# A nanobody interface on a Gorillibacterium DUF1934 protein

A tyrosine on one strand of the target, a DUF1934 domain-containing protein from Gorillibacterium, provides the surface against which much of the starting nanobody's CDR2 loop rests.

Target sequence: MNNKNKVKLTLNSCSNEETICLTYLADRYVKGVNQYFRYTEVEGTGRTVTLLKVGPEEIRVIRQGDIESEQTFAVGEFRPGFYRTEQGTLQLSTQTSLVSVHLEEGLGTVEWAYEMHLAGEFVGKYQLAVLIEEAGLC

Starting nanobody: QVQLVESGGALVQPGGSLRLSCAASGFDFRYGIARWYRQAPGKEREWVAGMPGFGPSTSYEDSVKGRFTISRDDARNTVYLQMNSLKPEDTAVYYCNVIGLDNYWGQGTQVTVSS

Structure prediction before any mutation:
Amino acid sequence: MNNKNKVKLTLNSCSNEETICLTYLADRYVKGVNQYFRYTEVEGTGRTVTLLKVGPEEIRVIRQGDIESEQTFAVGEFRPGFYRTEQGTLQLSTQTSLVSVHLEEGLGTVEWAYEMHLAGEFVGKYQLAVLIEEAGLC
Amino acid sequence: QVQLVESGGALVQPGGSLRLSCAASGFDFRYGIARWYRQAPGKEREWVAGMPGFGPSTSYEDSVKGRFTISRDDARNTVYLQMNSLKPEDTAVYYCNVIGLDNYWGQGTQVTVSS
Repeated sequence: MNNKNKVKLTLNSCSNEETICLTYLADRYVKGVNQYFRYTEVEGTGRTVTLLKVGPEEIRVIRQGDIESEQTFAVGEFRPGFYRTEQGTLQLSTQTSLVSVHLEEGLGTVEWAYEMHLAGEFVGKYQLAVLIEEAGLC
Repeated sequence: QVQLVESGGALVQPGGSLRLSCAASGFDFRYGIARWYRQAPGKEREWVAGMPGFGPSTSYEDSVKGRFTISRDDARNTVYLQMNSLKPEDTAVYYCNVIGLDNYWGQGTQVTVSS
């Protein structure tokens, strides 16, 4: 039986001069071949719940609350997504160049890289890395 | 009514640093994707850096990677471009942009890198 229902996620946003690291306590669960990680971001008075779905060939990020968005990442495919604001919904698409999953019993690293478009217009290239560790380590 | 106001452009020597600011009114940067563009004399406007409001990720054009950093202060509704190790080829008018439901541009701020 896998007792790793709580994990620590460290999200790294690679940048030119400094890696921005964000750490969250997440609930982990497994359904079929997918692993799910759910955590809450609190910023000021706002809250956003994020569900990170990690499949063998696909990453999906679902955010609900003050930020509402969905993005799907799978190598070599444009995938539709959205970002909902108070003034309307932005239609996103992503073309993913890398999905790298190295998890052992839900612990390890997940990395993906993609190009993002808004209504067909290029709006940037991004890379994210997530380190997943047992909760309570330190 | 949306307005984007850039500031911080100046004349600096090669190797110097500048920080550009872009303050928004009538629009919240969390609801779009903030971008910096630049236009050198006689050249087309080119993308420099970008930062979505819905995540911590940043993106850079290759020639500025490692030297420029985009950042955001949500409390001040302001986006910044920290420019280090400036070179003469960085001389341009720098424009703040945000794209969301609509596409908004600032007036530009002049950066001149010259000895």

The structures and all changes in binding described here are computed by a predictive model, and none is measured. Each step edits the parent, meaning the best nanobody so far, and edits carry forward only if the variant replaces it. Numbering is sequential along each chain and follows no antibody scheme.

## CDR2 and its neighbours on the target's strands

In step 1, Gly50→Lys + Pro52→Gly + Gly100→Ile ranks far lower than the parent. The binder's Pro52 lies against target Met116 and Tyr126, while Gly50 grazes target Tyr126 and Gly100, in CDR3, grazes target Leu90 and Leu118. The variant cannot be placed reliably. Losing the proline ring may loosen CDR2, and the glycine sites may lack room for larger residues.

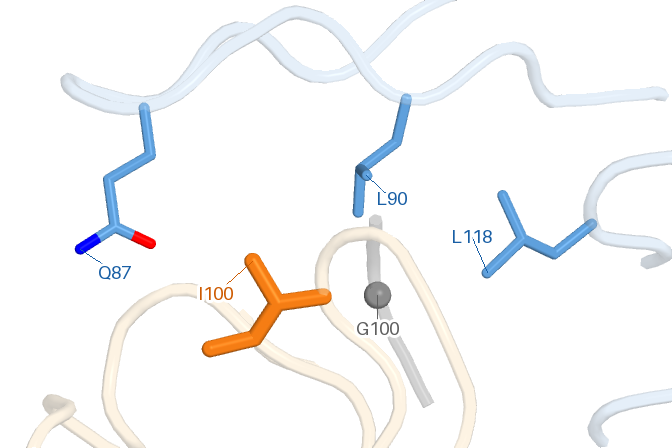
Gly100→Ile overlaid on the parent's pose near target Gln87, Leu90 and Leu118, with the old residue gray, the new one orange and target residues blue. Here and below, any dashes link polar atoms that lie close in one sampled model; a bond that most other predictions lack is treated as absent in the text.

Step 2, Ile33→Leu + Ser59→Trp, is predicted to diminish binding sharply. In the parent, Ile33 of CDR1 meets target Val123, and Ser59 lies along target Gly124, Lys125 and Tyr126, hydrogen bonding to the Lys125 backbone. The new contacts are uncertain, but an indole plausibly fits poorly where a small hydroxyl approaches the strand so closely.

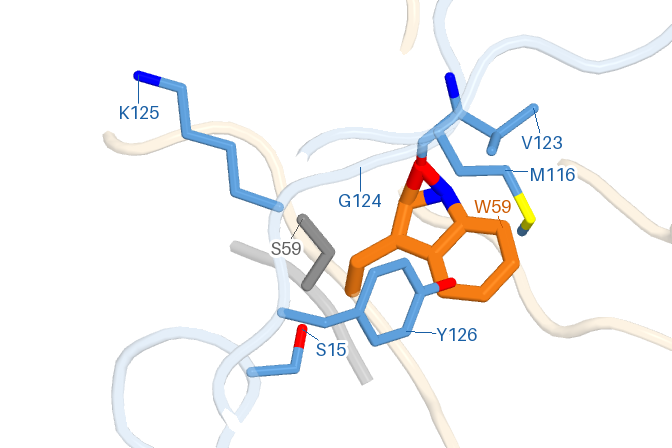
Ser59→Trp beside the target stretch from Val123 to Tyr126.

With Gly32→Thr + Ile99→Leu, step 3 comes out far behind in the prediction. The binder's Gly32 only brushes target Tyr83 and Leu90, and Ile99 rests on target Leu118. No dependable complex emerges. Threonine could restrict a backbone shape that glycine permits, although the paired edits leave the cause open.

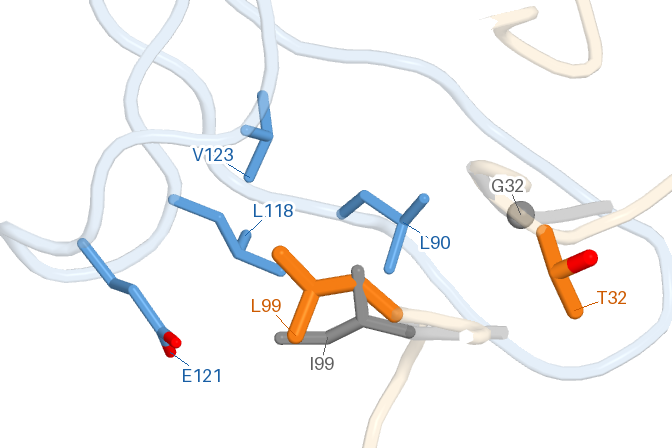
Ile99→Leu + Gly32→Thr with target Leu90, Leu118, Glu121 and Val123.

## CDR1 and the edge around target Thr85

Step 4 makes Tyr31→Arg + Pro52→Ile and ranks lower. The parent's Tyr31 leans on target Thr85 and hydrogen bonds to target Glu86, while Pro52 covers target Met116 and Tyr126. Arginine could in principle pair with the glutamate, but the model finds no firm placement to support this. Isoleucine retains proline's nonpolar character without its backbone constraint, which may matter.

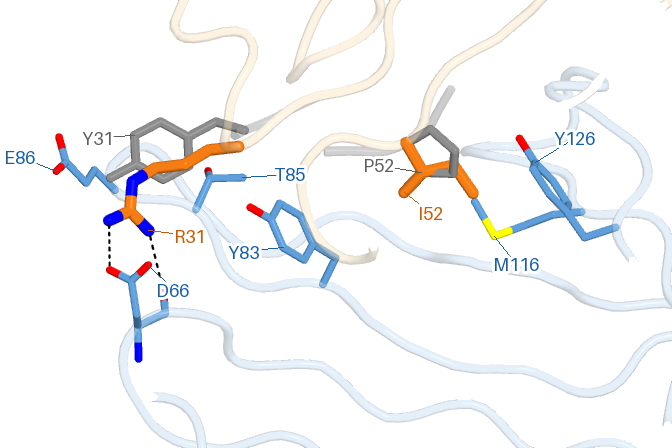
Tyr31→Arg + Pro52→Ile with target Thr85, Glu86, Met116 and Tyr126.

Tyr31→Asn + Gly100→Phe, in step 5, is much less likely to bind, by the model. Asparagine removes the ring that meets target Thr85, and phenylalanine adds a ring where glycine skims target Leu90 and Leu118. Those leucines are chemically suitable partners, so crowding or a distorted CDR3 is a possible explanation, though the variant's geometry is unresolved.

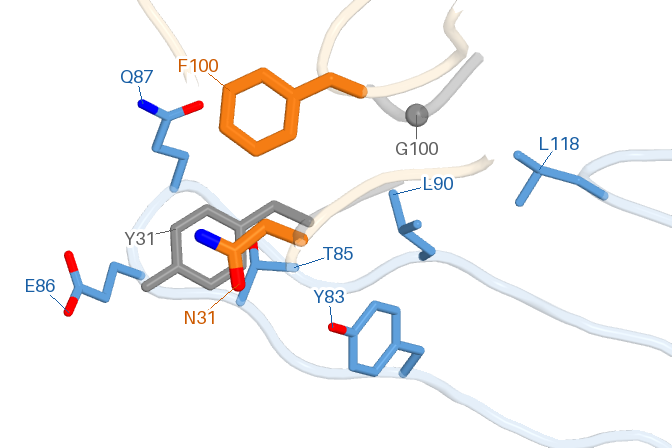
Tyr31→Asn + Gly100→Phe overlaid on the parent's pose, with target Thr85, Glu86, Leu90 and Leu118.

Step 6 combines Tyr31→Leu + Ser57→Ala + Leu101→Ser and ranks far lower. The original residues contact target Thr85 and Glu86, target Tyr126, and target Gln87 and Leu90, respectively. Their replacements cannot be located with confidence. Serine offers little to cover a leucine, so lost nonpolar packing by CDR3 may contribute.

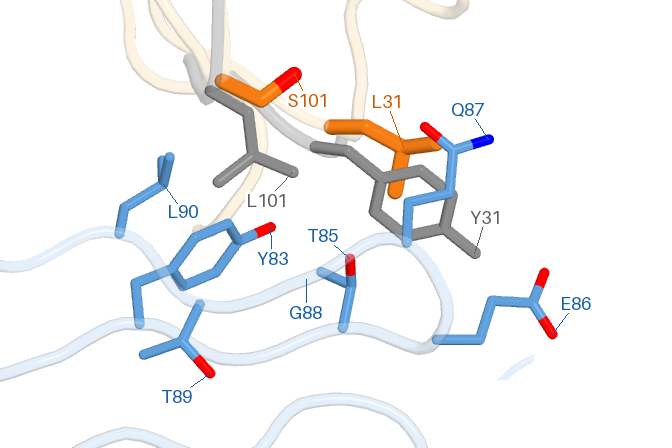
Tyr31→Leu + Leu101→Ser along the target segment from Thr85 to Leu90.

## The nonpolar surface around target Met116 and Val123

In step 7, Ile33→Leu + Ile99→Val falls far behind in the prediction. The parent's isoleucines sit on target Val123 and Leu118, respectively. Both replacements remain hydrophobic, yet the model settles on no clear arrangement. Leu33 also appears in step 2, which suggests, without isolating the edit, that side-chain shape matters beside target Val123.

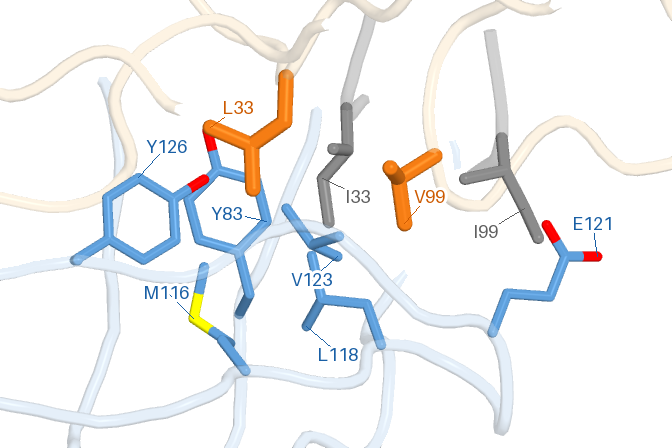
Ile33→Leu + Ile99→Val with target Met116, Leu118 and Val123.

For step 8, Arg30→Leu + Phe54→Lys + Leu101→Asp is predicted to diminish binding greatly. The binder's Phe54 nests among target Tyr83, Leu92 and Met116, with its backbone hydrogen bonded to target Arg63. Arg30 bonds through its backbone to target Tyr83, and Leu101 touches target Gln87 and Leu90. No trustworthy placement results, but burying charges against these largely nonpolar partners is probably costly.

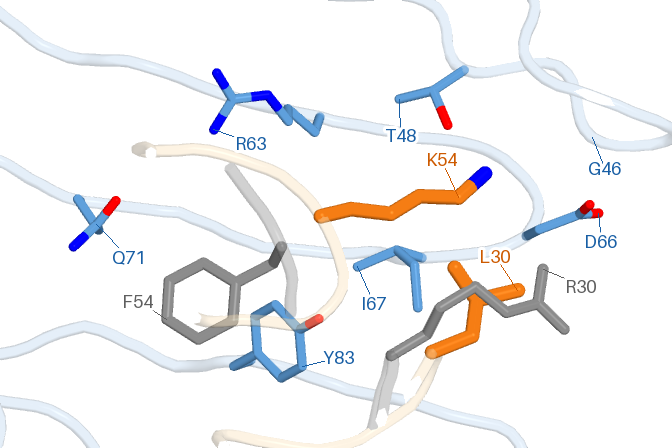
Phe54→Lys + Arg30→Leu with target Arg63, Asp66, Ile67 and Tyr83.

Step 9, Arg30→Leu + Thr58→Val + Ser59→Trp, ranks far below the parent. The binder's Thr58 has only glancing contact with target Ser13, Lys125 and Tyr126, and the backbone bond from Arg30 to target Tyr83 need not require arginine. The new contacts are unknown. As in step 2, tryptophan removes the hydroxyl that bonds to the target's Lys125 backbone, making it a reasonable suspect.

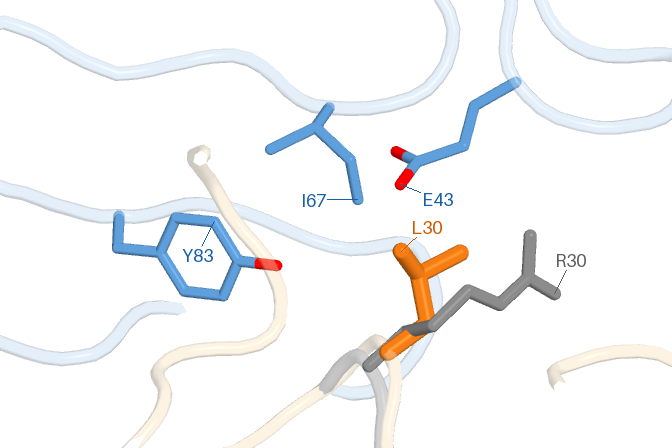
Arg30→Leu with target Glu43, Ile67 and Tyr83.

Ile33→Lys + Ser57→Thr leaves the step 10 variant much less likely to bind, by the model. In the parent these positions lie on target Val123 and Tyr126, respectively. Threonine adds only a methyl group, whereas lysine brings length and charge to a nonpolar contact. Lysine seems the likelier cause, although there is no reliable complex to confirm it.

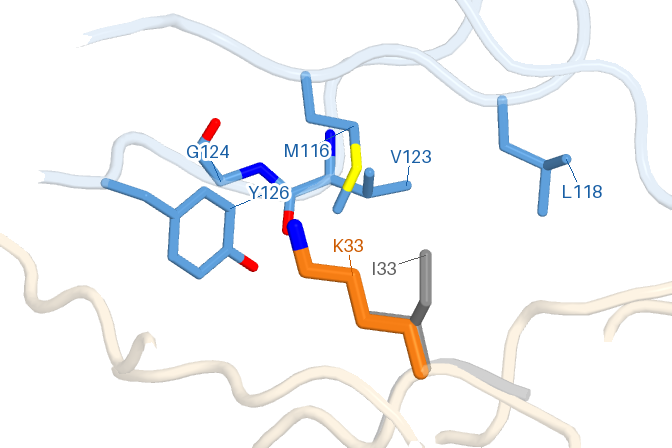
Ile33→Lys overlaid on the parent's pose, with target Leu118, Val123 and Tyr126.

## Around target Tyr83 and Tyr126

Step 11 introduces Tyr31→Phe + Ser57→Ala and comes out behind in the prediction. Phe31 keeps the contact with target Thr85 and adds target Ile67, but has no hydroxyl to bond with target Glu86. Ala57 still touches target Tyr126. Packing thus survives while each position loses a hydroxyl, and the contacts do not establish which loss matters.

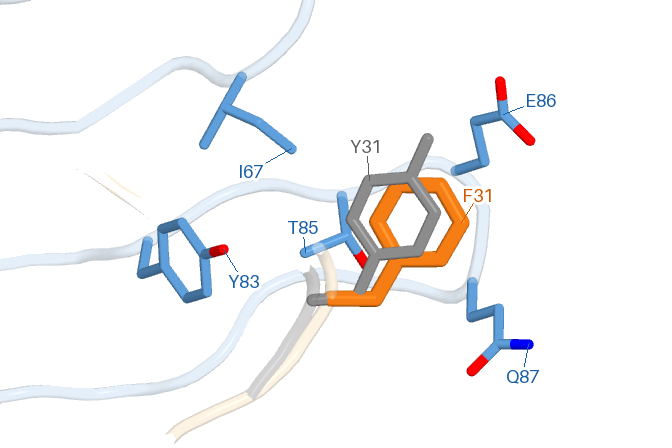
Tyr31→Phe with target Ile67, Thr85 and Glu86.

In step 12, Phe54→Tyr + Pro56→Ile + Ser59→Val ranks much lower. Tyrosine adds a polar group to the ring held by target Tyr83, Leu92 and Met116. Isoleucine replaces a proline that lies on target Leu22 and bonds through its backbone to target Ser13. Valine cannot reproduce serine's bond to the target's Lys125 backbone. With the binding geometry uncertain, any of these CDR2 edits could be responsible.

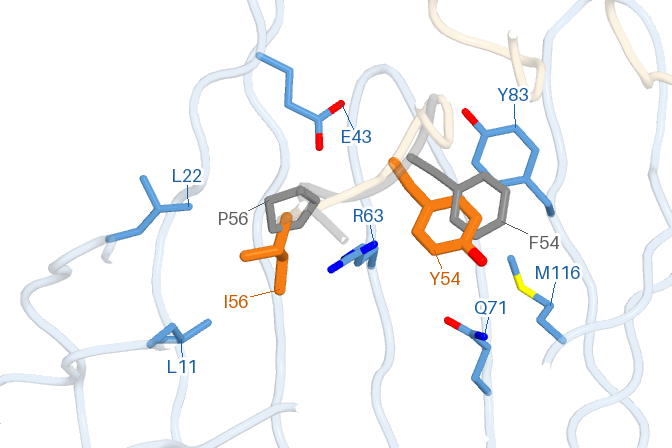
Phe54→Tyr + Pro56→Ile with target Leu22, Arg63, Tyr83 and Met116.

Arg30→Val + Tyr31→Phe, in step 13, is predicted to diminish binding severely. The parent residues hydrogen bond to target Tyr83 and Glu86, respectively. Phe31 is compatible with a defined complex in step 11, but none is found here. Every variant lacking Arg30 has fared badly, hinting at a role beyond its backbone bond, though other edits always accompany its loss.

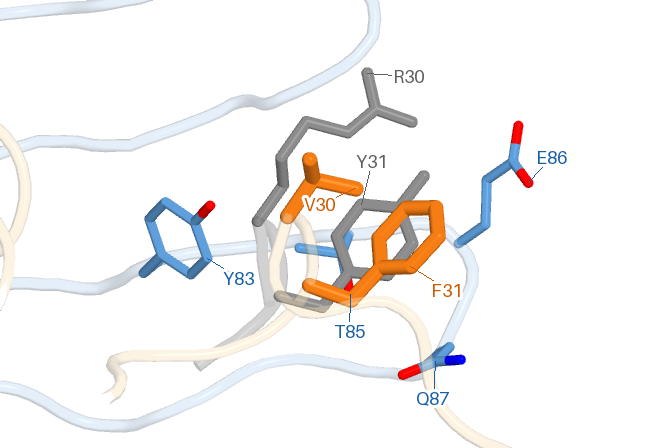
Tyr31→Phe + Arg30→Val with target Tyr83, Thr85, Glu86 and Gln87.

Step 14 pairs Tyr31→Phe + Ile99→Leu and ends far behind in the prediction. The edits remove the hydroxyl directed at target Glu86 and shift a methyl branch beside target Leu118. The model cannot position the variant convincingly, and the parent's contacts do not explain so large a drop from such conservative changes.

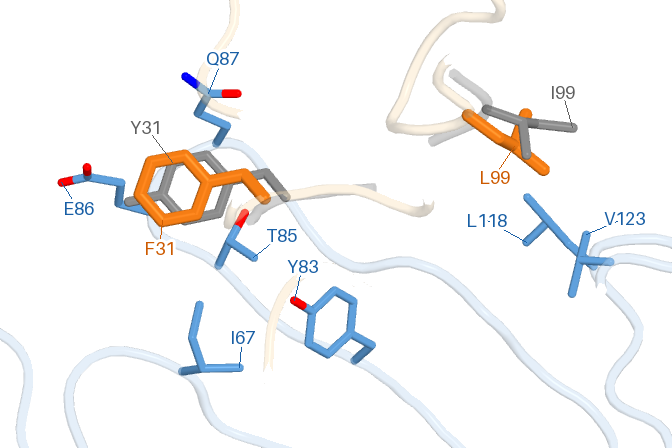
Tyr31→Phe + Ile99→Leu with target Thr85, Glu86, Leu118 and Val123.

With Gly50→Val + Pro52→Leu + Gly100→Tyr, step 15 is less likely to bind, by the model. As in step 1, the proline on target Met116 and Tyr126 is lost, and side chains appear at glycines near target Tyr126, Leu90 and Leu118. The decline is smaller with these uncharged replacements, but placement remains doubtful, consistent with a need for compact residues or the original loop shapes.

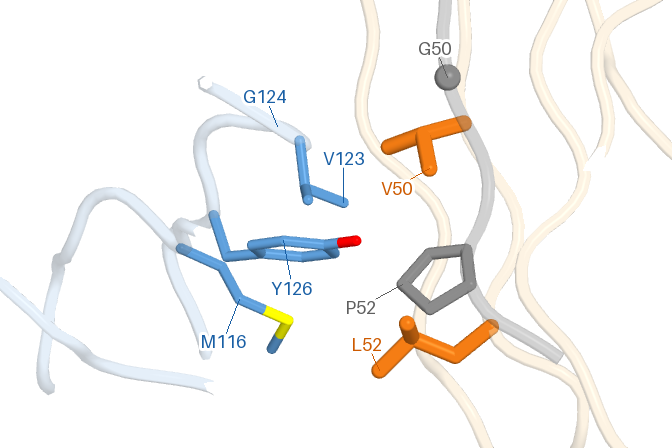
Pro52→Leu + Gly50→Val with target Met116, Val123, Gly124 and Tyr126.

Step 16, Phe54→Trp + Ser57→Val + Ile99→Leu, ranks higher and becomes the parent. Trp54 retains the backbone bond to target Arg63 and the packing against target Tyr83, Leu92 and Met116, and its larger ring also reaches target Ile67. Val57 extends from target Tyr126 to Leu128. Leu99 keeps target Leu118 and adds target Glu121, while the binder's unchanged Ile33 now meets target Leu118 too.

Fuller coverage of nonpolar surface probably underlies the gain, though no edit is isolated. Leu99 also occurs in steps 3 and 14, so an edit from a losing combination can still belong to a winning one.

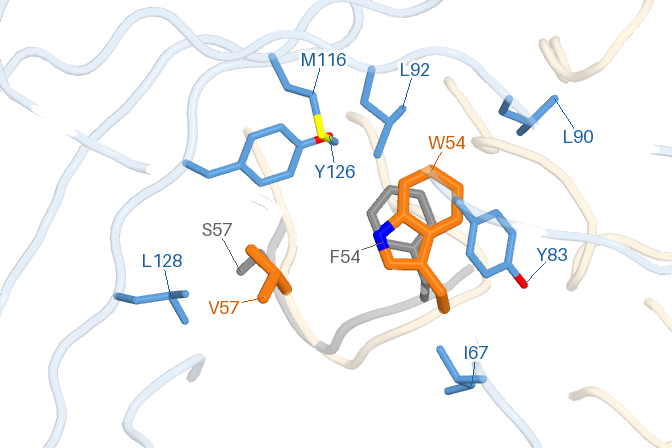
Phe54→Trp + Ser57→Val with target Ile67, Tyr83, Leu92, Met116, Tyr126 and Leu128.

## CDR1 at and behind the contact surface

In step 17, Tyr31→Asp + Ile33→Val is predicted to boost binding, and both edits carry forward. The parent's Tyr31 touches target Thr85 and Gln87 and bonds to target Glu86, whereas Asp31 keeps only the Thr85 contact. Val33 stays on target Val123 but gives up target Leu118. These losses do not explain the improvement, although they show that the bond to target Glu86 is dispensable here. Valine preserves isoleucine's branching next to the backbone, which the leucine and lysine tried earlier lack.

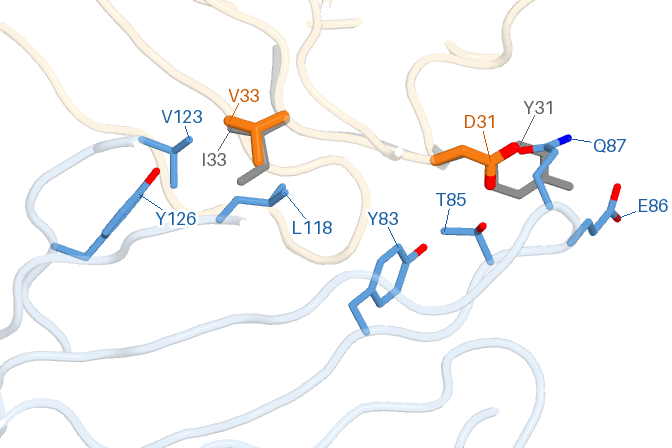
Tyr31→Asp + Ile33→Val with target Thr85, Glu86, Leu118 and Val123.

Asp28→Asn + Ala34→Thr, in step 18, comes out ahead in the prediction and is retained. Neither position holds a persistent contact with the target before or after editing. The binder's Arg30, however, gains a salt bridge to target Asp66. Removing a nearby negative charge may free the arginine, or threonine may adjust CDR1, but either effect would be indirect and the two cannot be separated.

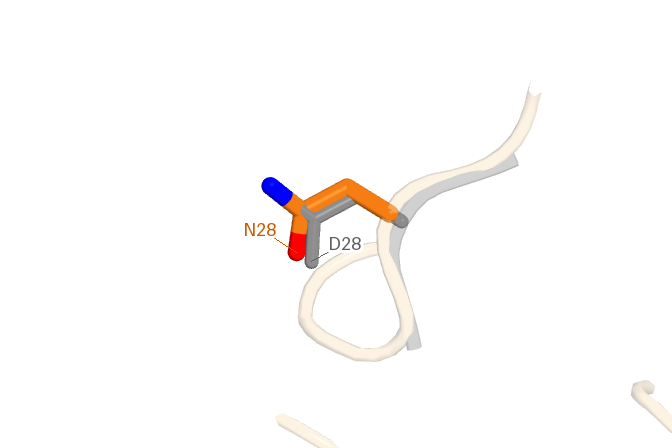
Asp28→Asn, with no target residue close enough to be drawn.

## The assembled interface

The best design is that of step 18, which ranks far higher than the starting nanobody. It carries Asp28→Asn + Tyr31→Asp + Ile33→Val + Ala34→Thr + Phe54→Trp + Ser57→Val + Ile99→Leu.

Final nanobody: QVQLVESGGALVQPGGSLRLSCAASGFNFRDGVTRWYRQAPGKEREWVAGMPGWGPVTSYEDSVKGRFTISRDDARNTVYLQMNSLKPEDTAVYYCNVLGLDNYWGQGTQVTVSS

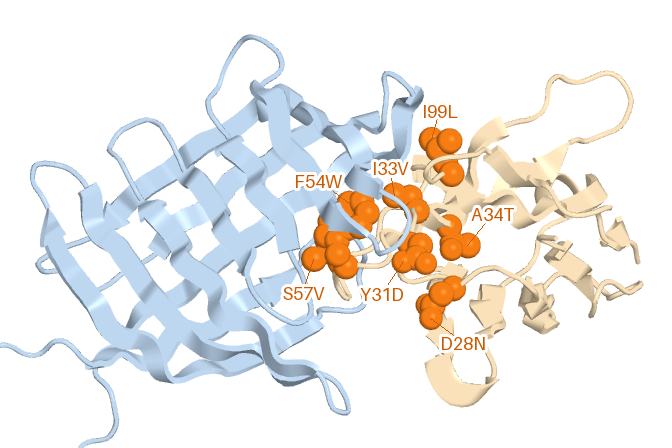
The whole final complex, with the target pale blue, the binder pale orange and side chains that differ from the start as orange spheres.

The predictions favor a binder that covers the target's nonpolar strands with CDR2. This means a large aromatic at position 54 against target Ile67, Tyr83, Leu92 and Met116, and a small hydrophobe at 57 across target Tyr126 and Leu128. Prolines remain at 52, on target Met116 and Tyr126, and at 56, on target Ile20 and Leu22. In the other loops, a compact branched residue at 33 suits target Val123, and leucines at 99 and 101 cover target Leu118 and Leu90.

Around this core, the favored design keeps Ser59 bonded to the target's Lys125 backbone and pairs Arg30 and Arg35 with target Asp66 and Glu121. Framework Trp47 rests on target Phe122, and position 31 can meet target Thr85 without a ring.

The predictions disfavor combinations that put charge at binder positions 33, 54 or 101, add bulk at 59 or at glycines 32, 50 and 100, or remove Arg30 or the CDR2 prolines. Because every step changes several residues, each of these preferences is an inference from edits made together.